The target is the calponin-homology (CH) domain of human Nesprin-2. Its binding site is a largely helical surface that brings together stretches from near both ends of the domain.

Target sequence: DTQKKAFTCWINSQLARHTSPSVISDLFTDIKKGHVLLDLLEVLSGQQLPRDKGSNTFQCRINIEHALTFLRNRSIKLINIHVTDIIDGNPSIILGLIWTIILHFH

The starting binder was a 117-residue nanobody (VHH): EVQLVESGGGLVQPGRSLTLSCAASGFISDDDIMGWYRQAPGKQRELVAAIFSSVKRYADSVKGRFTISRDNAKNSIYLQMNSLRPEDTALYYCAAILLRGSSPTYWGQGTQVTVSS

Predicted complex (target, then binder):
Amino acid sequence: DTQKKAFTCWINSQLARHTSPSVISDLFTDIKKGHVLLDLLEVLSGQQLPRDKGSNTFQCRINIEHALTFLRNRSIKLINIHVTDIIDGNPSIILGLIWTIILHFH
Amino acid sequence: EVQLVESGGGLVQPGRSLTLSCAASGFISDDDIMGWYRQAPGKQRELVAAIFSSVKRYADSVKGRFTISRDNAKNSIYLQMNSLRPEDTALYYCAAILLRGSSPTYWGQGTQVTVSS
């Protein structure tokens, strides 16, 4: 819907600024790719984040954990958001996460 | 390019109400986020409320007391602040977060709200 479309466009505009640019097409299914959140946060924060190289399911899960840890370390309130919610493509959790990132990093 | 002008701040006693207004000039749509942030002396700027289309979000400290609203015809947003407390004292900023193009954020100059007996 409207939020999914707007947030997808916003994420892609940020990802295009990363040194290794990428594009997502479906927010709820593509967010679980391990690099997406890390690349987004690196663009927004100007910092390099820890990441495991590779793209298998295990490495993607670890990289999502790195991203969520980074946000929690910045005192960003993540109410009951877990790696499994992201992997499962939970729309309300994912939209809430993106809202929180946008509102913090404005 | 967007300009934001806040108004409605002032000095009020605890328990009273104020309404803040933010008039935007320039192109803003329902696909953009508008919000209110505040900064008290010696503290970081914090989110108060945000609105995106019909969806609203509030900081925990203001839930149930503050209400954000949007009037697209007037290109404005409002913050109704009820049951004001001394800890609500801050400089209140309007923000427009455009979710298109280069995704710029625009800020107003701020309007002071002081809650004191």

Numbering is sequential along each chain and follows no antibody scheme. All structures and binding effects here, however plausible, were computed rather than measured.

At the start, the binder's CDR2 lay against target Trp99, its CDR3 reached Trp10 and Ile102, and its framework met Leu103 and His106. Each round made one swap in the template, the best design so far.

## Round 1: R57M

Once R57M was introduced, the predicted interaction weakened. Binder Arg57, in CDR2, lay against target Trp99, and methionine did too, but framework Tyr37 and Trp107 lost their packing against target His106. Hydrophobic contact alone may be a poor substitute for arginine's charged, flat tip beside an aromatic ring.

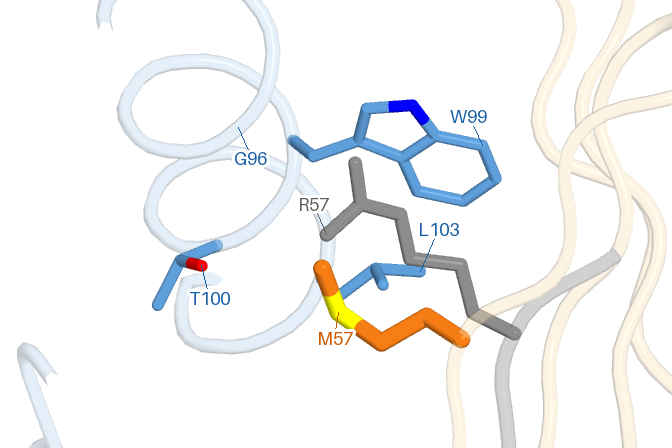
R57M near target Gly96, Trp99, Thr100 and Leu103, with the old side chain gray, the new one orange and target residues blue. Throughout, dashed lines are the polar contacts of just the one model drawn; the text goes by what most predictions agree on, which may be fewer bonds.

## Round 2: R100Y

For predicted binding, R100Y was beneficial, and it entered the template. Arg100 in CDR3 had no steady partner, whereas tyrosine rested against target Ala6 and Cys9 and hydrogen-bonded to the Ala6 backbone. Those small side chains probably leave room for a ring to lie close to the helix. Binder Ile33 also gained contact with target Trp99.

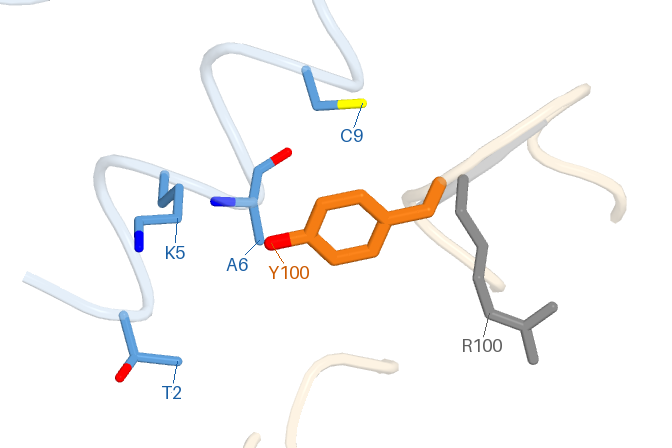
R100Y beside target Thr2, Lys5, Ala6 and Cys9.

## Round 3: R57I

Judged against the template, R57I diminished modelled binding. Arg57 by now both touched target Trp99 and hydrogen-bonded to Thr100. Isoleucine met Trp99 and Leu103 but could not make that bond, and binder Tyr100 and Ser103 lost their hydrogen bonds too. The extra nonpolar contact apparently did not compensate.

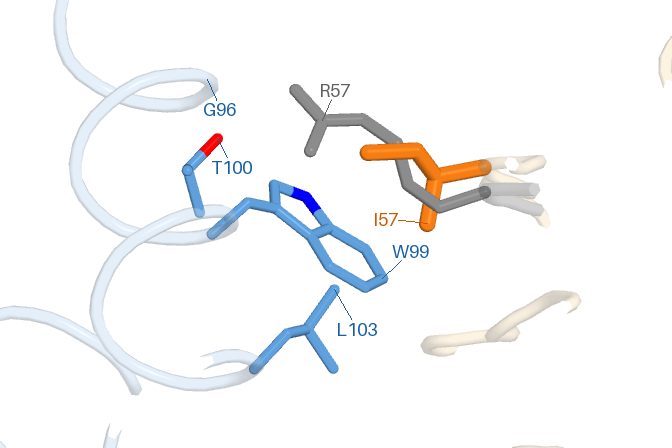
R57I with target Gly96, Trp99, Thr100 and Leu103.

## Round 4: L99V

The computed verdict on L99V was strongly destabilizing for binding. Leu99 in CDR3 reached target Ala6, Phe7, Trp10 and Ile102, bridging both stretches of the site. Valine, shorter and branched nearer the backbone, kept only Trp10, suggesting that this hydrophobic patch needs leucine's reach.

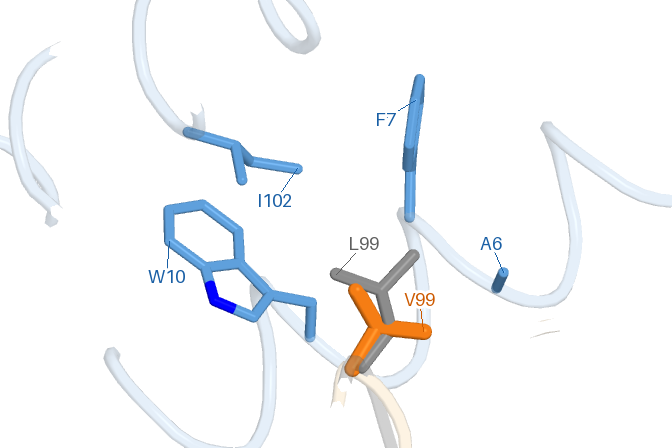
L99V among target Ala6, Phe7, Trp10 and Ile102.

## Round 5: D31T

D31T was predicted to disfavor complex formation slightly. Asp31 in CDR1 only grazed target Thr2 and Ala6, and threonine settled against Thr2. However, binder Phe52 lost Thr2, Leu99 lost Ala6, and Tyr100 lost its hydrogen bond, which may have outweighed the local gain.

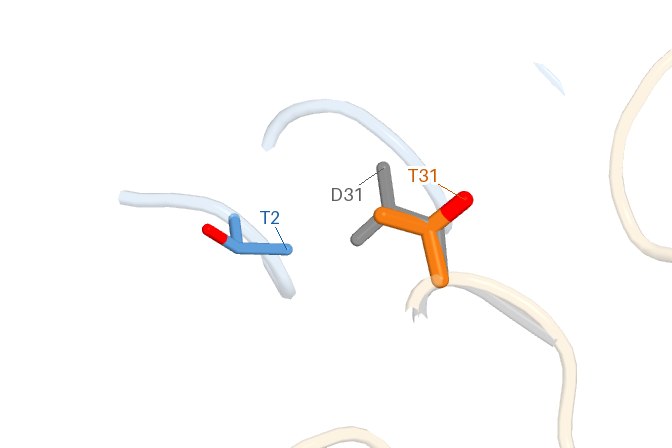
D31T next to target Thr2.

## Round 6: V55N

The binder carrying V55N roughly matched the template in predicted binding, and the swap was not kept. Val55 in CDR2 leaned on target Trp99, while the polar asparagine only brushed Gln3 and Trp99. Valine's contact seemed dispensable, although gains elsewhere, including binder Thr105 against target His106, may have offset its loss.

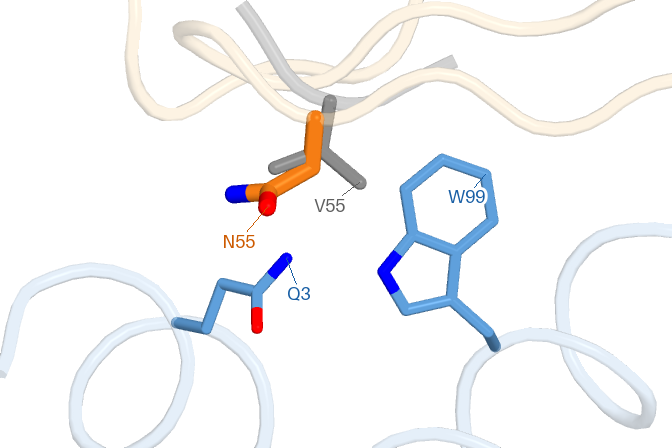
V55N near target Gln3 and Trp99.

## Round 7: S103F

With S103F in place, the modelled interaction weakened sharply. Ser103 in CDR3 had hydrogen-bonded to target Ser13; phenylalanine instead pressed against Cys9, Trp10 and Ser13. Elsewhere, binder Ile33 lost target Trp99 and Arg57 lost its bond to Thr100, so the bulky ring may have disturbed how the binder sat.

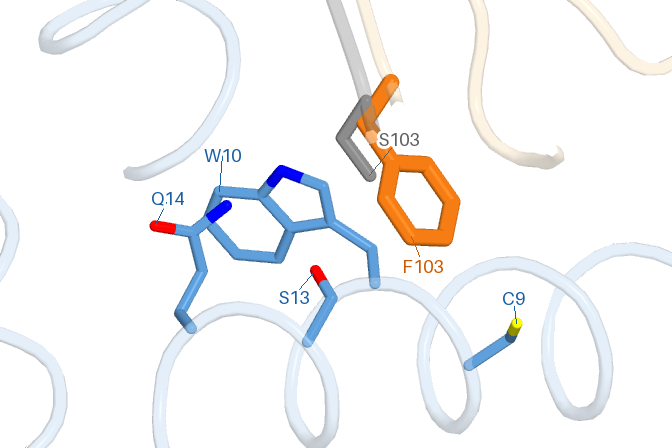
S103F beside target Cys9, Trp10, Ser13 and Gln14.

## Round 8: A50R

As far as predicted binding went, A50R was highly detrimental. Ala50 in CDR2 had fitted against target Trp99 and Leu103. The arginine variant could not be placed reliably, so its contacts are unknown, but a long, charged side chain probably cannot fit that nonpolar space.

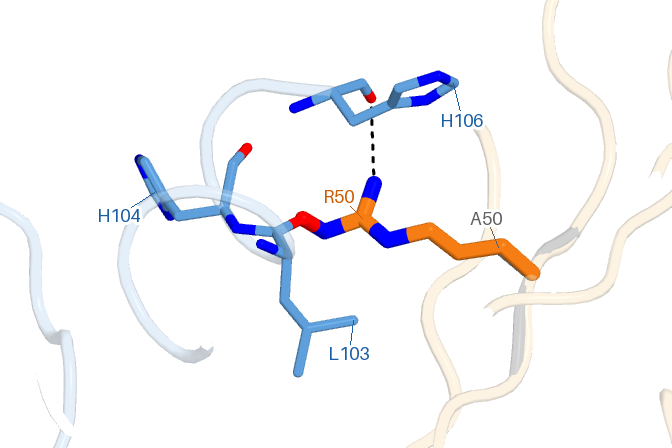
A50R, with the old binder laid onto the new pose, near target Leu103, His104 and His106.

## Round 9: R57K

Compared with the template, R57K reduced computed binding. Lysine kept the charge and lay against target Trp99 and Leu103, but the hydrogen bond to Thr100 disappeared, as did the salt bridge from binder Asp60 to target Lys77. Together with methionine and isoleucine, this suggested a need for arginine's guanidinium group, beyond charge or hydrophobicity alone.

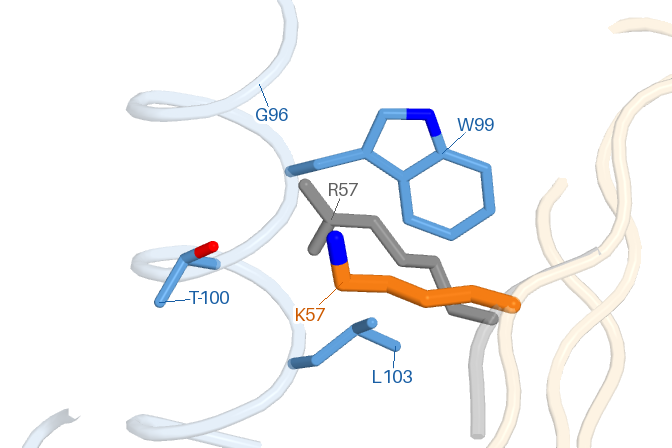
R57K with target Gly96, Trp99, Thr100 and Leu103.

## Round 10: F52V

For F52V, the prediction was a less stable complex. Phe52 in CDR2 spanned target Thr2, Gln3, Ala6 and Trp99, whereas valine reached only Gln3 and Trp99. Binder Asp31 picked up Thr2 and Ala6, but valine was probably too short to fill the space left by the ring.

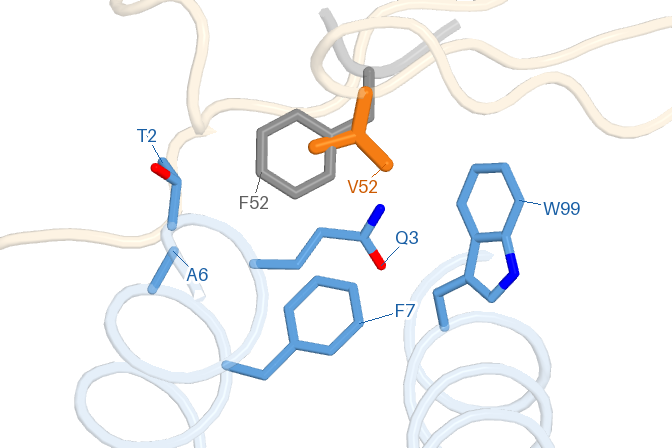
F52V among target Thr2, Gln3, Ala6, Phe7 and Trp99.

## Round 11: I33Y

I33Y was predicted to disfavor complex formation heavily. Ile33 in CDR1 had nestled against target Trp99 and Ile102. With tyrosine, no dependable binding arrangement emerged, so contacts cannot explain the result; the larger, rigid ring may simply have lacked room.

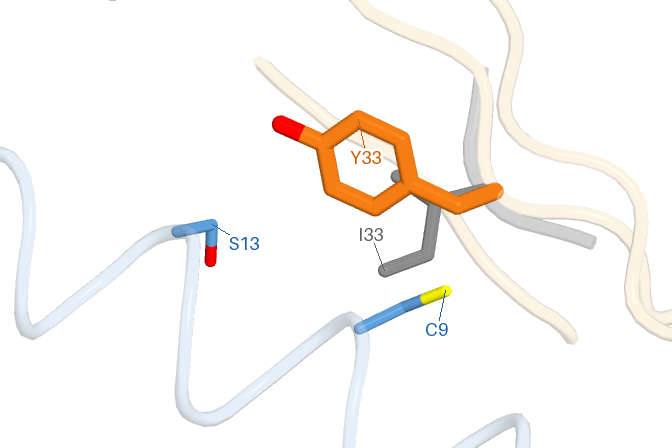
I33Y, with the old binder overlaid on the new pose, near target Cys9 and Ser13.

## Round 12: S103G

The S103G variant was about level with the template in modelled binding, and serine stayed. Glycine gave up the hydrogen bond to target Ser13 and found no lasting contact. Binder Asp60 also lost its salt bridge. Neither interaction appeared essential, which made bulk the likelier problem with phenylalanine at this position.

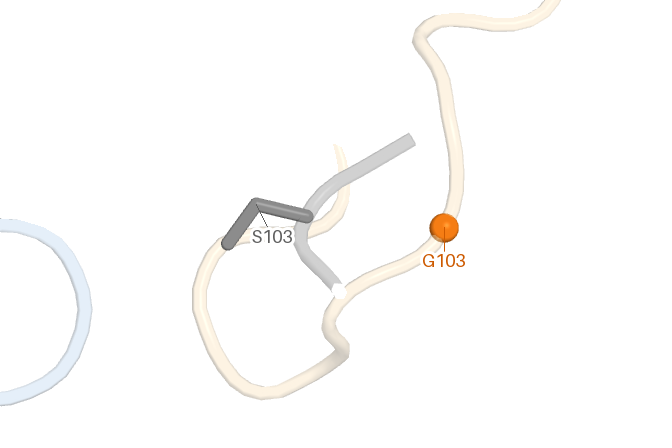
S103G, with the old binder overlaid on the new pose and no target residue close enough to draw.

## Round 13: D31L

Once D31L was made, the computed interaction weakened. Like threonine, leucine turned aspartate's glancing touch on target Thr2 into firmer contact, while binder Phe52 lost Thr2 and Leu99 lost Ala6. Binder Ile33 also parted from Trp99. Both replacements seemed to gain a peripheral contact at the expense of more useful ones.

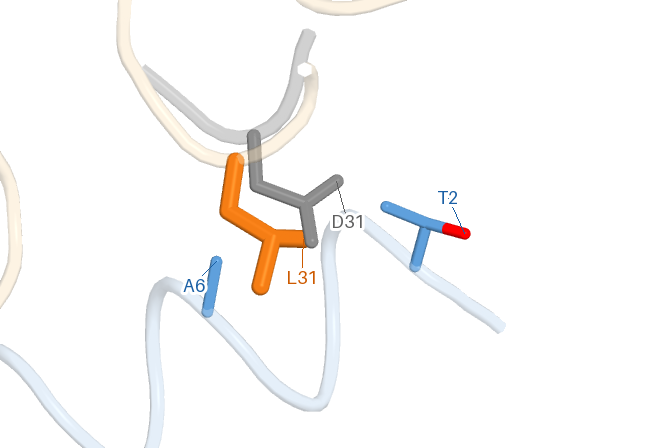
D31L beside target Thr2 and Ala6.

## Round 14: F52M

In terms of predicted binding, F52M was beneficial, and it joined R100Y in the template. Methionine retained target Gln3 and Trp99, gave up Thr2 and Ala6, and reached Phe7. Its long, flexible chain may fit between the target's aromatic rings better than rigid phenylalanine or short valine. Binder Asp31 took up Thr2, and the gain came despite Tyr100 losing its hydrogen bond.

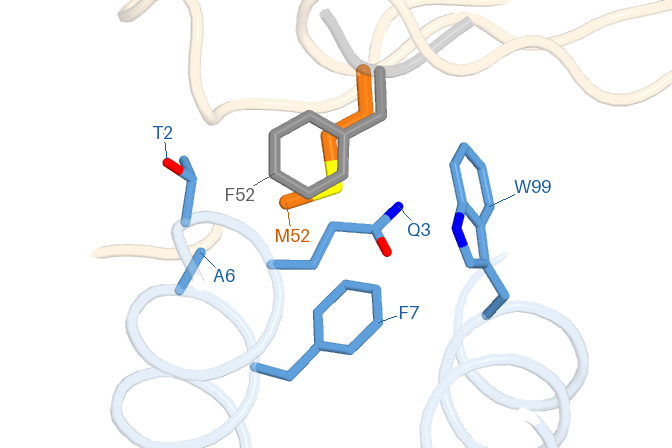
F52M among target Thr2, Gln3, Ala6, Phe7 and Trp99.

## Round 15: V55N

Judged against the updated template, V55N improved modelled binding and was carried forward. As before, valine's contact with target Trp99 gave way to a faint touch on Gln3 and Trp99, so the contacts do not explain the gain. The same swap had been neutral alongside Phe52, suggesting that its value depended on Met52 in the same loop.

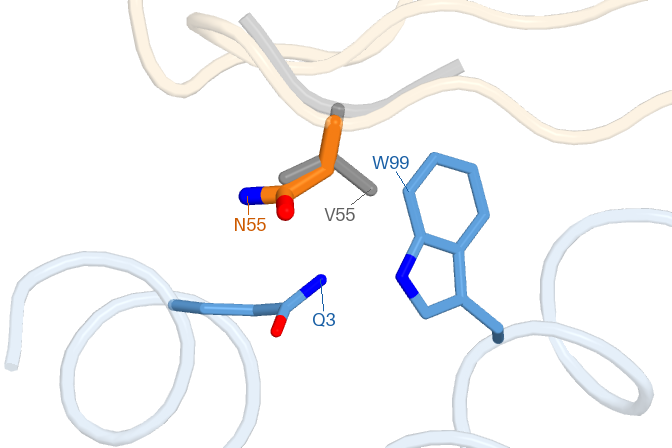
V55N next to target Gln3 and Trp99.

## Round 16: G101H

The computed verdict on G101H was destabilizing for binding, and glycine stayed. Gly101 in CDR3 had skimmed target Ser13, while histidine found no steady partner. New contacts appeared elsewhere, including a backbone hydrogen bond between binder Leu99 and target Trp10, though Ser103 lost its bond to Ser13. These shifts leave the decline unexplained; the loop may need glycine's flexibility.

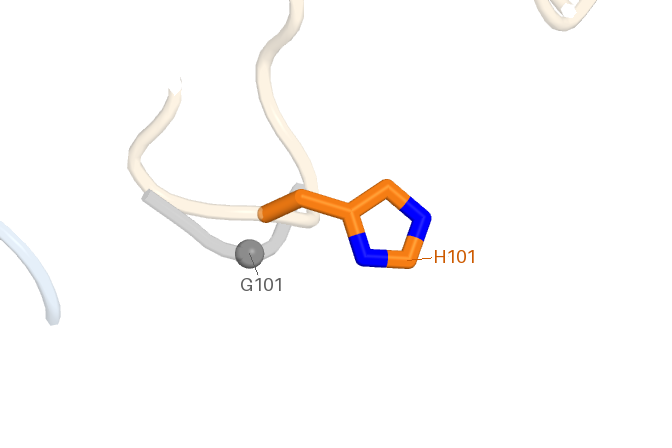
G101H, with no target residue near enough to draw.

## The resulting design

The best design came from round 15 and combined R100Y+F52M+V55N. It was predicted to bind far better than the start, with a confidently modelled interface.

Final sequence: EVQLVESGGGLVQPGRSLTLSCAASGFISDDDIMGWYRQAPGKQRELVAAIMSSNKRYADSVKGRFTISRDNAKNSIYLQMNSLRPEDTALYYCAAILLYGSSPTYWGQGTQVTVSS

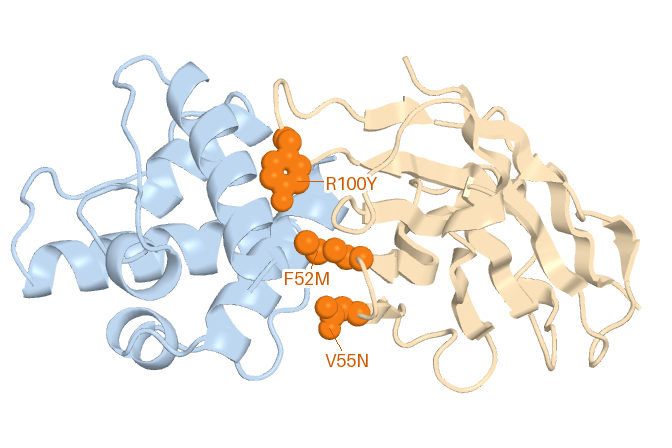
The whole final complex, with the target pale blue, the binder pale orange and the side chains of R100Y+F52M+V55N as orange spheres.

The predictions favor a binder that covers the target's hydrophobic surface at Phe7, Trp10, Trp99, Ile102 and Leu103 with closely fitted side chains. On the binder, that means leucine's reach at 99, a long, flexible methionine at 52, an aliphatic isoleucine at 33 and a small alanine at 50. They also favor tyrosine at 100, against target Ala6 and Cys9, and arginine at 57, beside target Trp99 and Thr100. Binder Tyr37, Leu47, Ile97 and Trp107 covered the region around target Leu103 and His106 but were never varied.

Toward the edges, the predictions favor aspartate at 31, glycine at 101, a small residue at 103, and asparagine at 55 once Met52 is present. They argue against large side chains at 33, 50 or 103, shortening 52 or 99 to valine, replacing Arg57, and adding peripheral contacts that cost packing at the center.